Target, an acyl-CoA thioesterase from Amycolatopsis magusensis: MGPVRLPLRVRYHECDPQGVVFNANYLAYFDMASFEFLGAVLGKPTGLSDYGVDFVVAESNVRYLRALRFDDEVVVTVRISHLGTTSMVLEFDLARGGETVATGTNRYVFVNEETLTKQAPPDELREKLVAYRTAQADPDPA

Starting binder, a nanobody: EVQLVESGGGVVQPGGSLRLSCVASRILSSIKVMAWYRQTPGNQRDWLATITKSGVTLYADSVKGRFTVSRDNAKNTVYLQMNSLRPEDTALYYCRDGDGEYWGQGTLVTVSS

The two are predicted to dock like this:
Amino acid sequence: MGPVRLPLRVRYHECDPQGVVFNANYLAYFDMASFEFLGAVLGKPTGLSDYGVDFVVAESNVRYLRALRFDDEVVVTVRISHLGTTSMVLEFDLARGGETVATGTNRYVFVNEETLTKQAPPDELREKLVAYRTAQADPDPA
Amino acid sequence: EVQLVESGGGVVQPGGSLRLSCVASRILSSIKVMAWYRQTPGNQRDWLATITKSGVTLYADSVKGRFTVSRDNAKNTVYLQMNSLRPEDTALYYCRDGDGEYWGQGTLVTVSS
């Protein structure tokens, strides 16, 4: 088992007049990959609702290394880089042909699904997230 | 802060069995997730199995059907039952507290004829 992967193909409407993906659309790719992550960890993309919670993005970071162009085939990989009491950081790697072309993170805050107030994930949900984190490929020690 | 102690490693013939133990030295019934890894020289640690406090288990494809992870909460001990061992299973085996970044020192398993 490794990090969650989302294969995608760059669409025409995602590109600017120079034919490269407009920077804001990388956040849409992260969002798409986050639902793939929820599907893998929880069994379905809407699985947070089974626990009465949702998560909301509090911060996003993107590093653009190489341009993506219309019709490029990209694989987005998703890892949990941090899991706090009420927060989680997902780390995204976008690769074309095995070469990283962009990286980024989303920091999420868990909230009550109905009130949108900050709430720790219930123990069962936290257990699934931690179990997934143990099953990600472990990097070499520094 | 948790100290983890693995034991039960040794030399075994192909097709044999071993049971590894991982004991948490501070009395912590709060450890939610425990995992087993192994490492051969020059390689990254490979994930093998995970067990949650609620008893959910996950296995790497390379060991599914041969290895079984289990947990005795009263003893703060996690076990890895390894059956049908192969020479490729020769490695240093580690347990890990999945909530934190604590690792044991490892226990060596050697499978040789």
């Amino acid at each position: 088992m490794g990090p969650v992967r989302l294969p995608l193909r760059v669409r025409y409407h995602e590109c600017d007049p120079q034919g490269v993906v407009f920077n804001a659309n990388y956040l849409a790719y992260f969002d798409m990959a986050s639902f793939e992550f929820l599907g893998a960890v929880l069994g379905k993309p809407t699985g947070l609702s089974d626990y009465g919670v949702d998560f909301v993005v509090a911060e996003s970071n993107v590093r653009y290394l190489r341009a993506l162009r219309f019709d490029d085939e990209v694989v987005v990989t998703v890892r949990i880089s941090h899991l706090g009491t009420t927060s989680m950081v997902l780390e995204f790697d976008l690769a074309r042909g095995g070469e990283t072309v962009a990286t980024g993170t989303n920091r999420y805050v868990f909230v009550n699904e109905e009130t949108l107030t900050k709430q720790a994930p219930p123990d069962e949900l936290r257990e699934k997230l931690v179990a997934y984190r143990t099953a990600q490929a472990d990097p070499d020690p520094a | 802060e948790v100290q983890l102690v693995e034991s039960g490693g040794g030399v075994v013939q192909p097709g044999g069995s071993l049971r590894l133990s991982c004991v948490a030295s501070r009395i912590l019934s709060s450890i939610k997730v425990m995992a087993w890894y192994r490492q051969t020289p020059g390689n990254q640690r490979d994930w093998l199995a995970t067990i949650t406090k609620s008893g959910v288990t996950l296995y790497a494809d390379s060991v599914k059907g041969r290895f079984t992870v289990s947990r005795d909460n009263a003893k703060n001990t996690v076990y890895l039952q390894m059956n049908s061992l192969r020479p490729e299973d020769t490695a240093l085996y580690y347990c890990r507290d999945g909530d934190g970044e604590y690792w044991g020192q490892g226990t060596l398993v050697t499978v040789s004829s």

The site lies mainly on the target's helical stretch from E124 to A135, with M1 and the D138 to A142 tail alongside. Numbering runs sequentially along each chain, not by an antibody scheme, and every mutation is in the binder. All structures and effects here come from computation, and none has been measured.

Round 1. The binder's T52, in CDR2, lies against target E127 and hydrogen-bonds to it. What does T52I do?

Prediction: It is expected to reduce affinity, and no reliable pose emerges. Losing the hydroxyl probably costs a bond that matters in this setting.

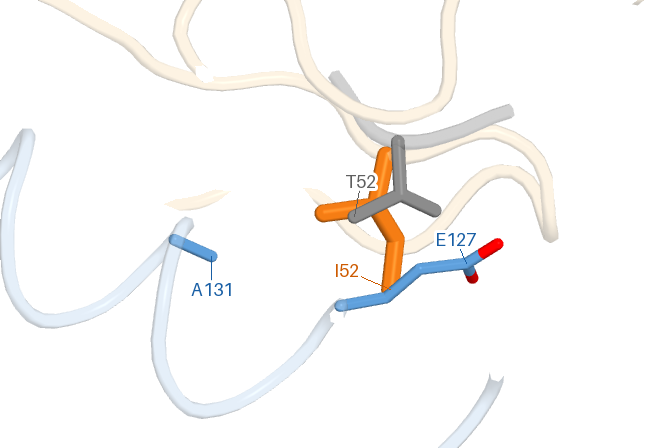
T52I near target E127 and A131, with the old side chain gray, the new one orange and target residues blue. Throughout, dashed lines are the polar contacts of just the one model drawn; the text follows the consensus of the predictions, so the two can differ.

Round 2. How does T52D fare at that same contact with target E127?

Prediction: It is far inferior by the score. Its placement is uncertain, but aspartate would plausibly repel the glutamate.

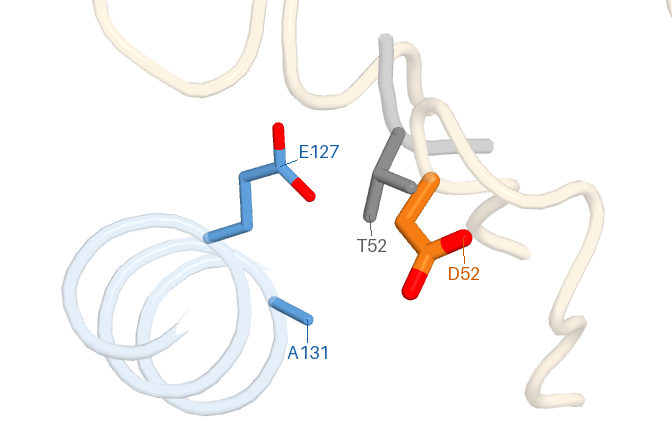
T52D beside target E127 and A131.

Round 3. In CDR3, the backbone of G98 hydrogen-bonds to target R133. What follows from G98R?

Prediction: The variant underperforms in silico, without a dependable pose. A long, positive side chain may sit poorly beside R133.

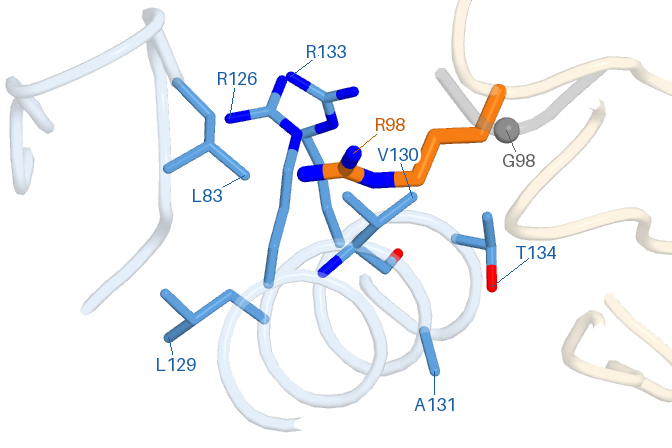
G98R overlaid on the earlier pose, near target V130, R133 and T134.

Round 4. R96, also in CDR3, only grazes target T134 and D138. Does R96S matter?

Prediction: It is predicted to impair binding. The pose is unresolved, and such faint contacts do not explain the loss.

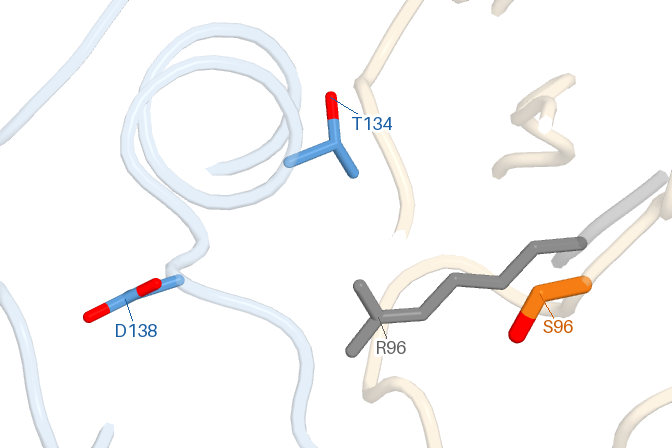
R96S with target T134 and D138.

Round 5. D99 in CDR3 bonds to target R133 through its backbone. What about D99E?

Prediction: It is expected to enhance affinity and enters the working design, the best so far. E99 forms a salt bridge with target R126 and rests on V130, while binder K32 gains contact with target D123. The extra methylene probably brings the charge within reach of R126.

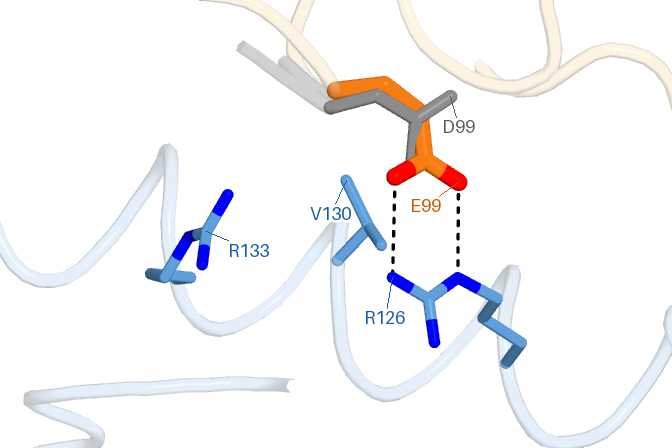
D99E with target R126, V130 and R133.

Round 6. A35 in CDR1 sits against target T134. How does A35L compare?

Prediction: It underperforms badly in silico. No trustworthy pose results, perhaps because leucine needs more room than the helix leaves.

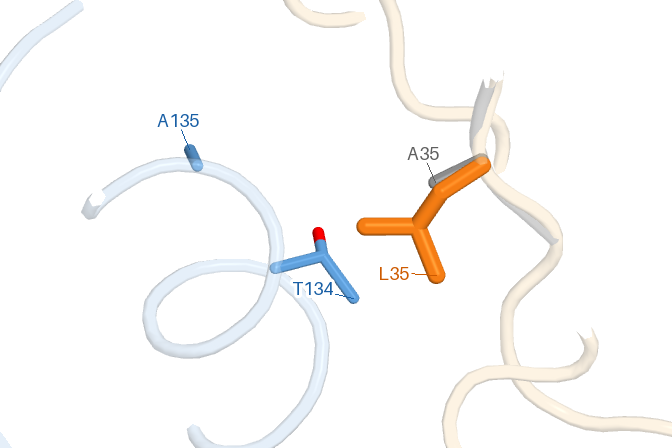
A35L overlaid on the earlier pose, near target T134 and A135.

Round 7. S54 in CDR2 hydrogen-bonds to target E127, and the G98 backbone to target R133. What comes of S54T/G98E?

Prediction: The pair is predicted to impair binding severely. With two mutations and no settled pose, neither can be singled out.

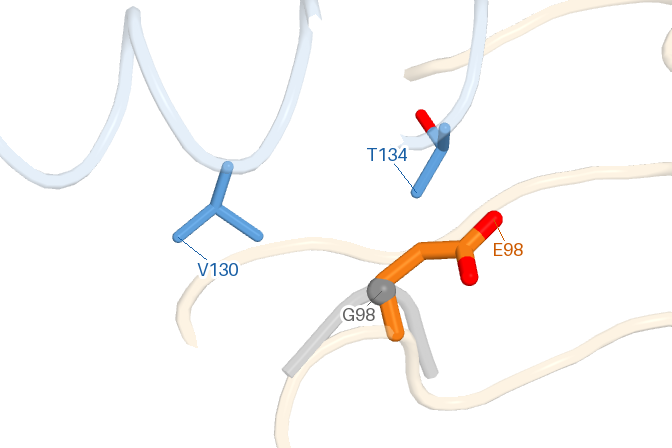
G98E near target V130 and T134.

Round 8. E99 pairs with target R126 and touches V130. What happens with E99I?

Prediction: This is expected to reduce affinity sharply, and the binder cannot be placed reliably. Isoleucine cannot form the salt bridge, which suggests that the charge matters.

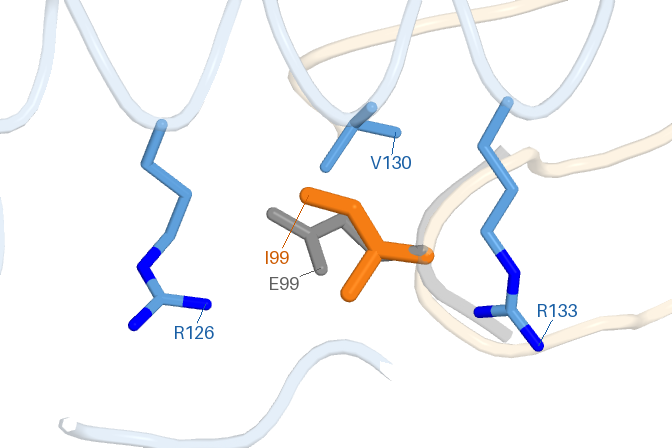
E99I with target R126, V130 and R133.

Round 9. V33 in CDR1 now meets target E127, V130 and A131. Which way does V33A go?

Prediction: It is superior by the score and is kept. A33 touches only V130. Elsewhere, binder T52 gains a hydrogen bond to target E127 and K32 reaches V130, although binder L58 leaves target A131 and R96 nears the like-charged R133. The benefit may come from the neighbors resettling.

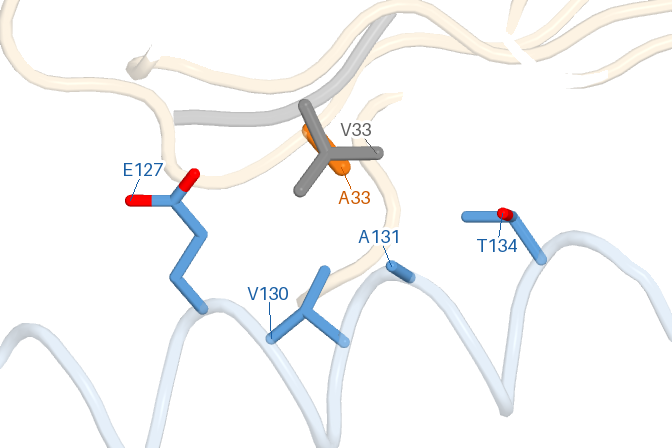
V33A among target E127, V130, A131 and T134.

Round 10. A33 touches target V130, V56 in CDR2 has no steady partner, and the G98 backbone bonds to target R133. What does A33V/V56F/G98V bring?

Prediction: The trio outperforms the working design in silico and is carried forward, restoring V33. In a shifted pose, V33 meets target E127 and V130, F56 lies across K128, A131 and Y132, and V98 meets T134. Binder S54 and L58 gain contacts, while K32 and A35 lose some. Broader nonpolar coverage of the helix may explain the gain, though this round isolates no mutation.

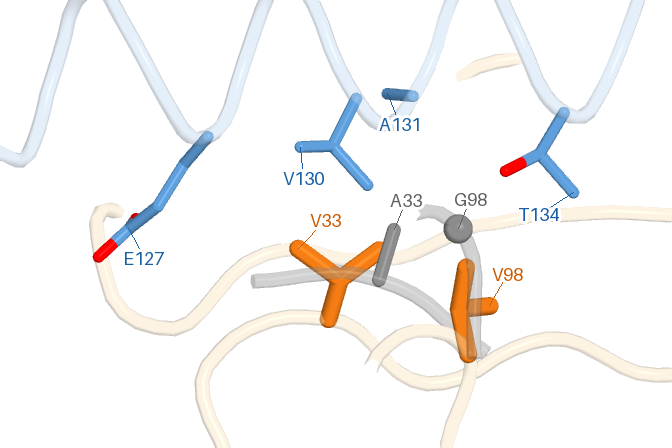
A33V/G98V with target E127, V130, A131 and T134.

Round 11. K32 in CDR1 forms a salt bridge with target D123 and touches E127. S54 contacts target E124 and bonds to E127, while F56 covers K128, A131 and Y132. What of K32N/S54Y/F56Y?

Prediction: The combination is inferior by the score. N32 retains only target E127, Y54 leans on D123, E124 and E127, and Y56 adds a hydrogen bond to the target's V41 backbone. The lost salt bridge and E127 bonds probably outweigh the additions.

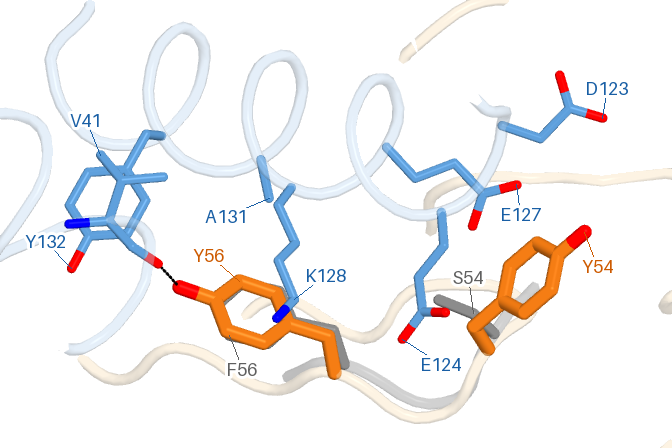
S54Y/F56Y with target residues including V41, E124, E127 and Y132.

Round 12. In CDR2, K53 brushes target E127, and L58 rests on target M1, A131 and Y132. How does K53L/L58Y do?

Prediction: It is expected to reduce affinity. Both positions keep their partners, and binder V33, W47 and T50 gain contacts, while F56 loses target Y132. These mixed changes offer no clear explanation.

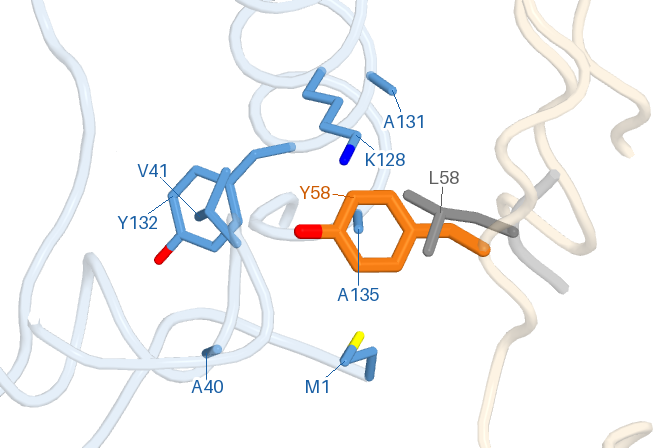
L58Y with target residues including M1, A131 and Y132.

Round 13. T52 still lies against target E127, now without a hydrogen bond. What is the effect of T52Y?

Prediction: It is predicted to impair binding greatly. No credible pose is found, and the ring may be too bulky this close to the helix.

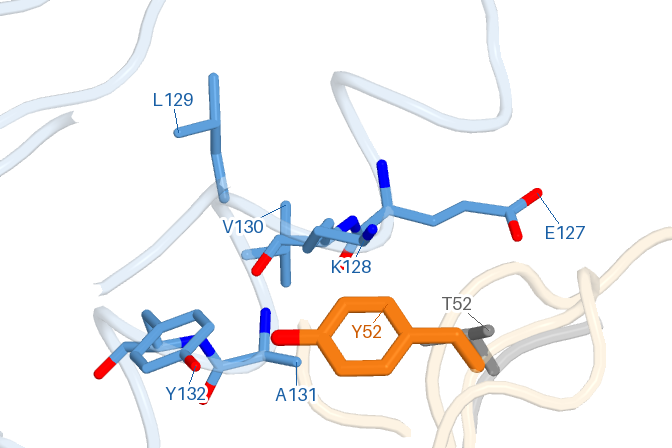
T52Y overlaid on the earlier pose, beside target E127 to Y132.

Round 14. With T52 resting on target E127 in this shifted pose, what does T52D do now?

Prediction: Again it is far inferior by the score, with no firm placement. Repulsion from E127 would account for both results.

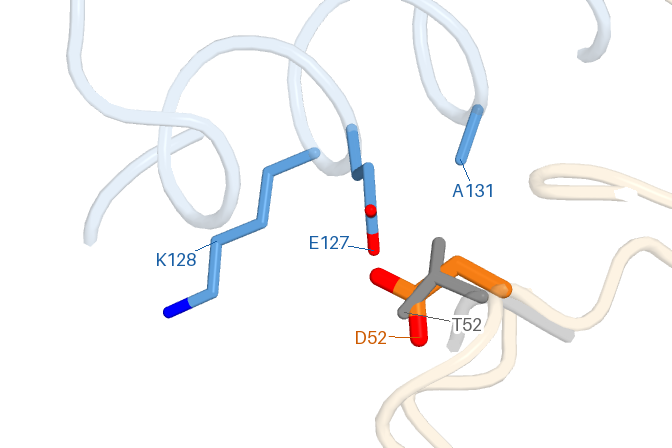
T52D near target E127, K128 and A131.

Round 15. Y59 in CDR2 makes glancing contact with target M1. And Y59R?

Prediction: The score is essentially unchanged, and the working design keeps Y59. R59 also just skims M1, so the position seems peripheral.

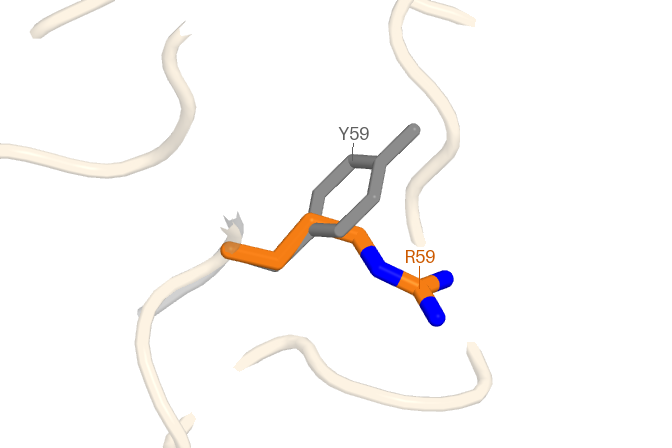
Y59R, with no target residue near enough to draw.

Round 16. T50 in CDR2 sits against target A131. Where does T50E lead?

Prediction: It underperforms by a wide margin in silico. The pose is uncertain, but burying a longer, charged side chain against alanine is probably costly.

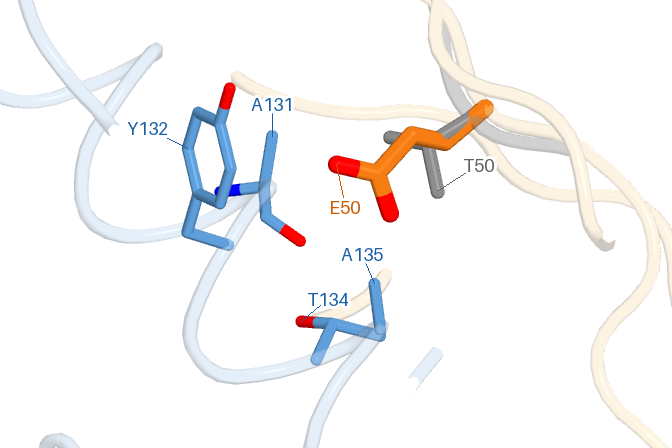
T50E overlaid on the earlier pose, near target A131, Y132, T134 and A135.

Round 17. F56 spans target K128, A131 and Y132. What does F56A change?

Prediction: It is predicted to impair binding. A56 reaches only K128, and binder S54 loses a hydrogen bond to target E127, despite added contacts from V33 and W47. This single mutation suggests that the ring's coverage contributes.

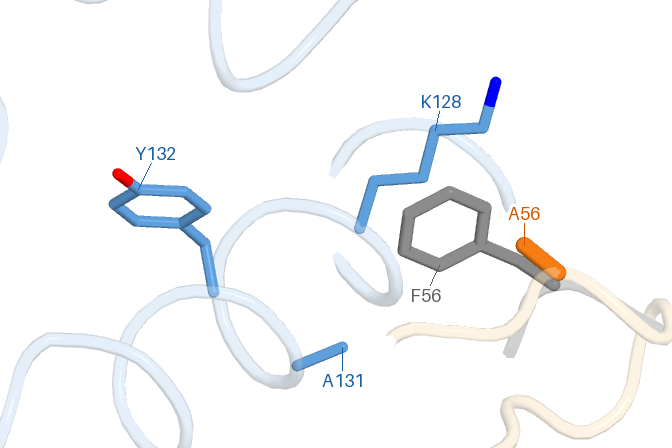
F56A with target K128, A131 and Y132.

Round 18. T52 rests on target E127, which K53 scarcely reaches. How does T52I/K53S turn out?

Prediction: The pair is predicted to improve binding and joins the working design. I52 stays against E127, and S53 bonds to it through both backbone and side chain. Binder S54 trades a backbone bond to E127 for a hydrogen bond to target E124, framework Q44 meets target D140, and K32 loses its salt bridge. Serine may supply the bonding that isoleucine lacks, but the background has also changed since T52I was tried alone.

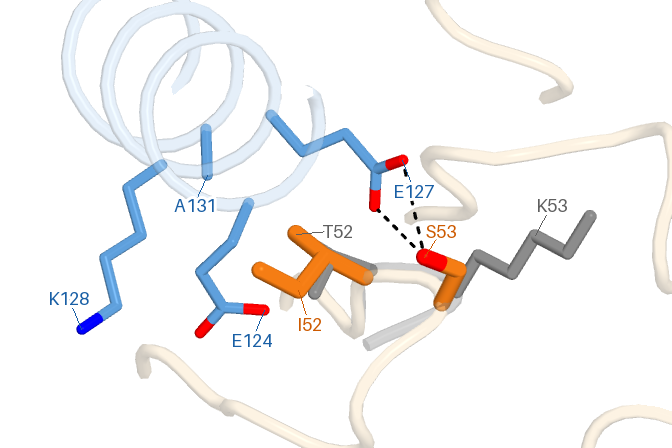
T52I/K53S with target E124, E127, K128 and A131.

The best design overall carries T52I/K53S/V56F/G98V/D99E. It is far superior to the start by the score, and its interface is modelled with confidence.

Final sequence: EVQLVESGGGVVQPGGSLRLSCVASRILSSIKVMAWYRQTPGNQRDWLATIISSGFTLYADSVKGRFTVSRDNAKNTVYLQMNSLRPEDTALYYCRDVEGEYWGQGTLVTVSS

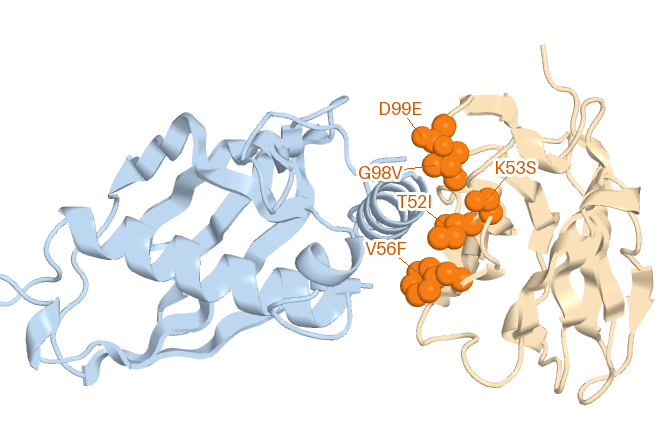
The final complex, with the target pale blue, the binder pale orange and side chains that differ from the start as orange spheres.

What, then, does this target want? The predictions favor polar partners for its charged helix residues: glutamate at binder position 99 for target R126, and serines at 53 and 54 for target E127 and E124. Farther along, they favor nonpolar cover, with a small residue at 33 against target V130, phenylalanine at 56 against K128, and leucine at 58 over M1, A131 and Y132. Framework W47 and Q44, never varied, extend the modelled interface to target A135 and the tail.

Close to the helix, the predictions favor compact, uncharged side chains: alanine at 35, threonine at 50, glycine or valine at 98, and threonine at 52, or isoleucine when S53 accompanies it. They disfavor acids at 50 and 52, extra bulk at 35, tyrosine at 52 and arginine at 98, as well as giving up R96, the ring at 56 or the negative charge at 99.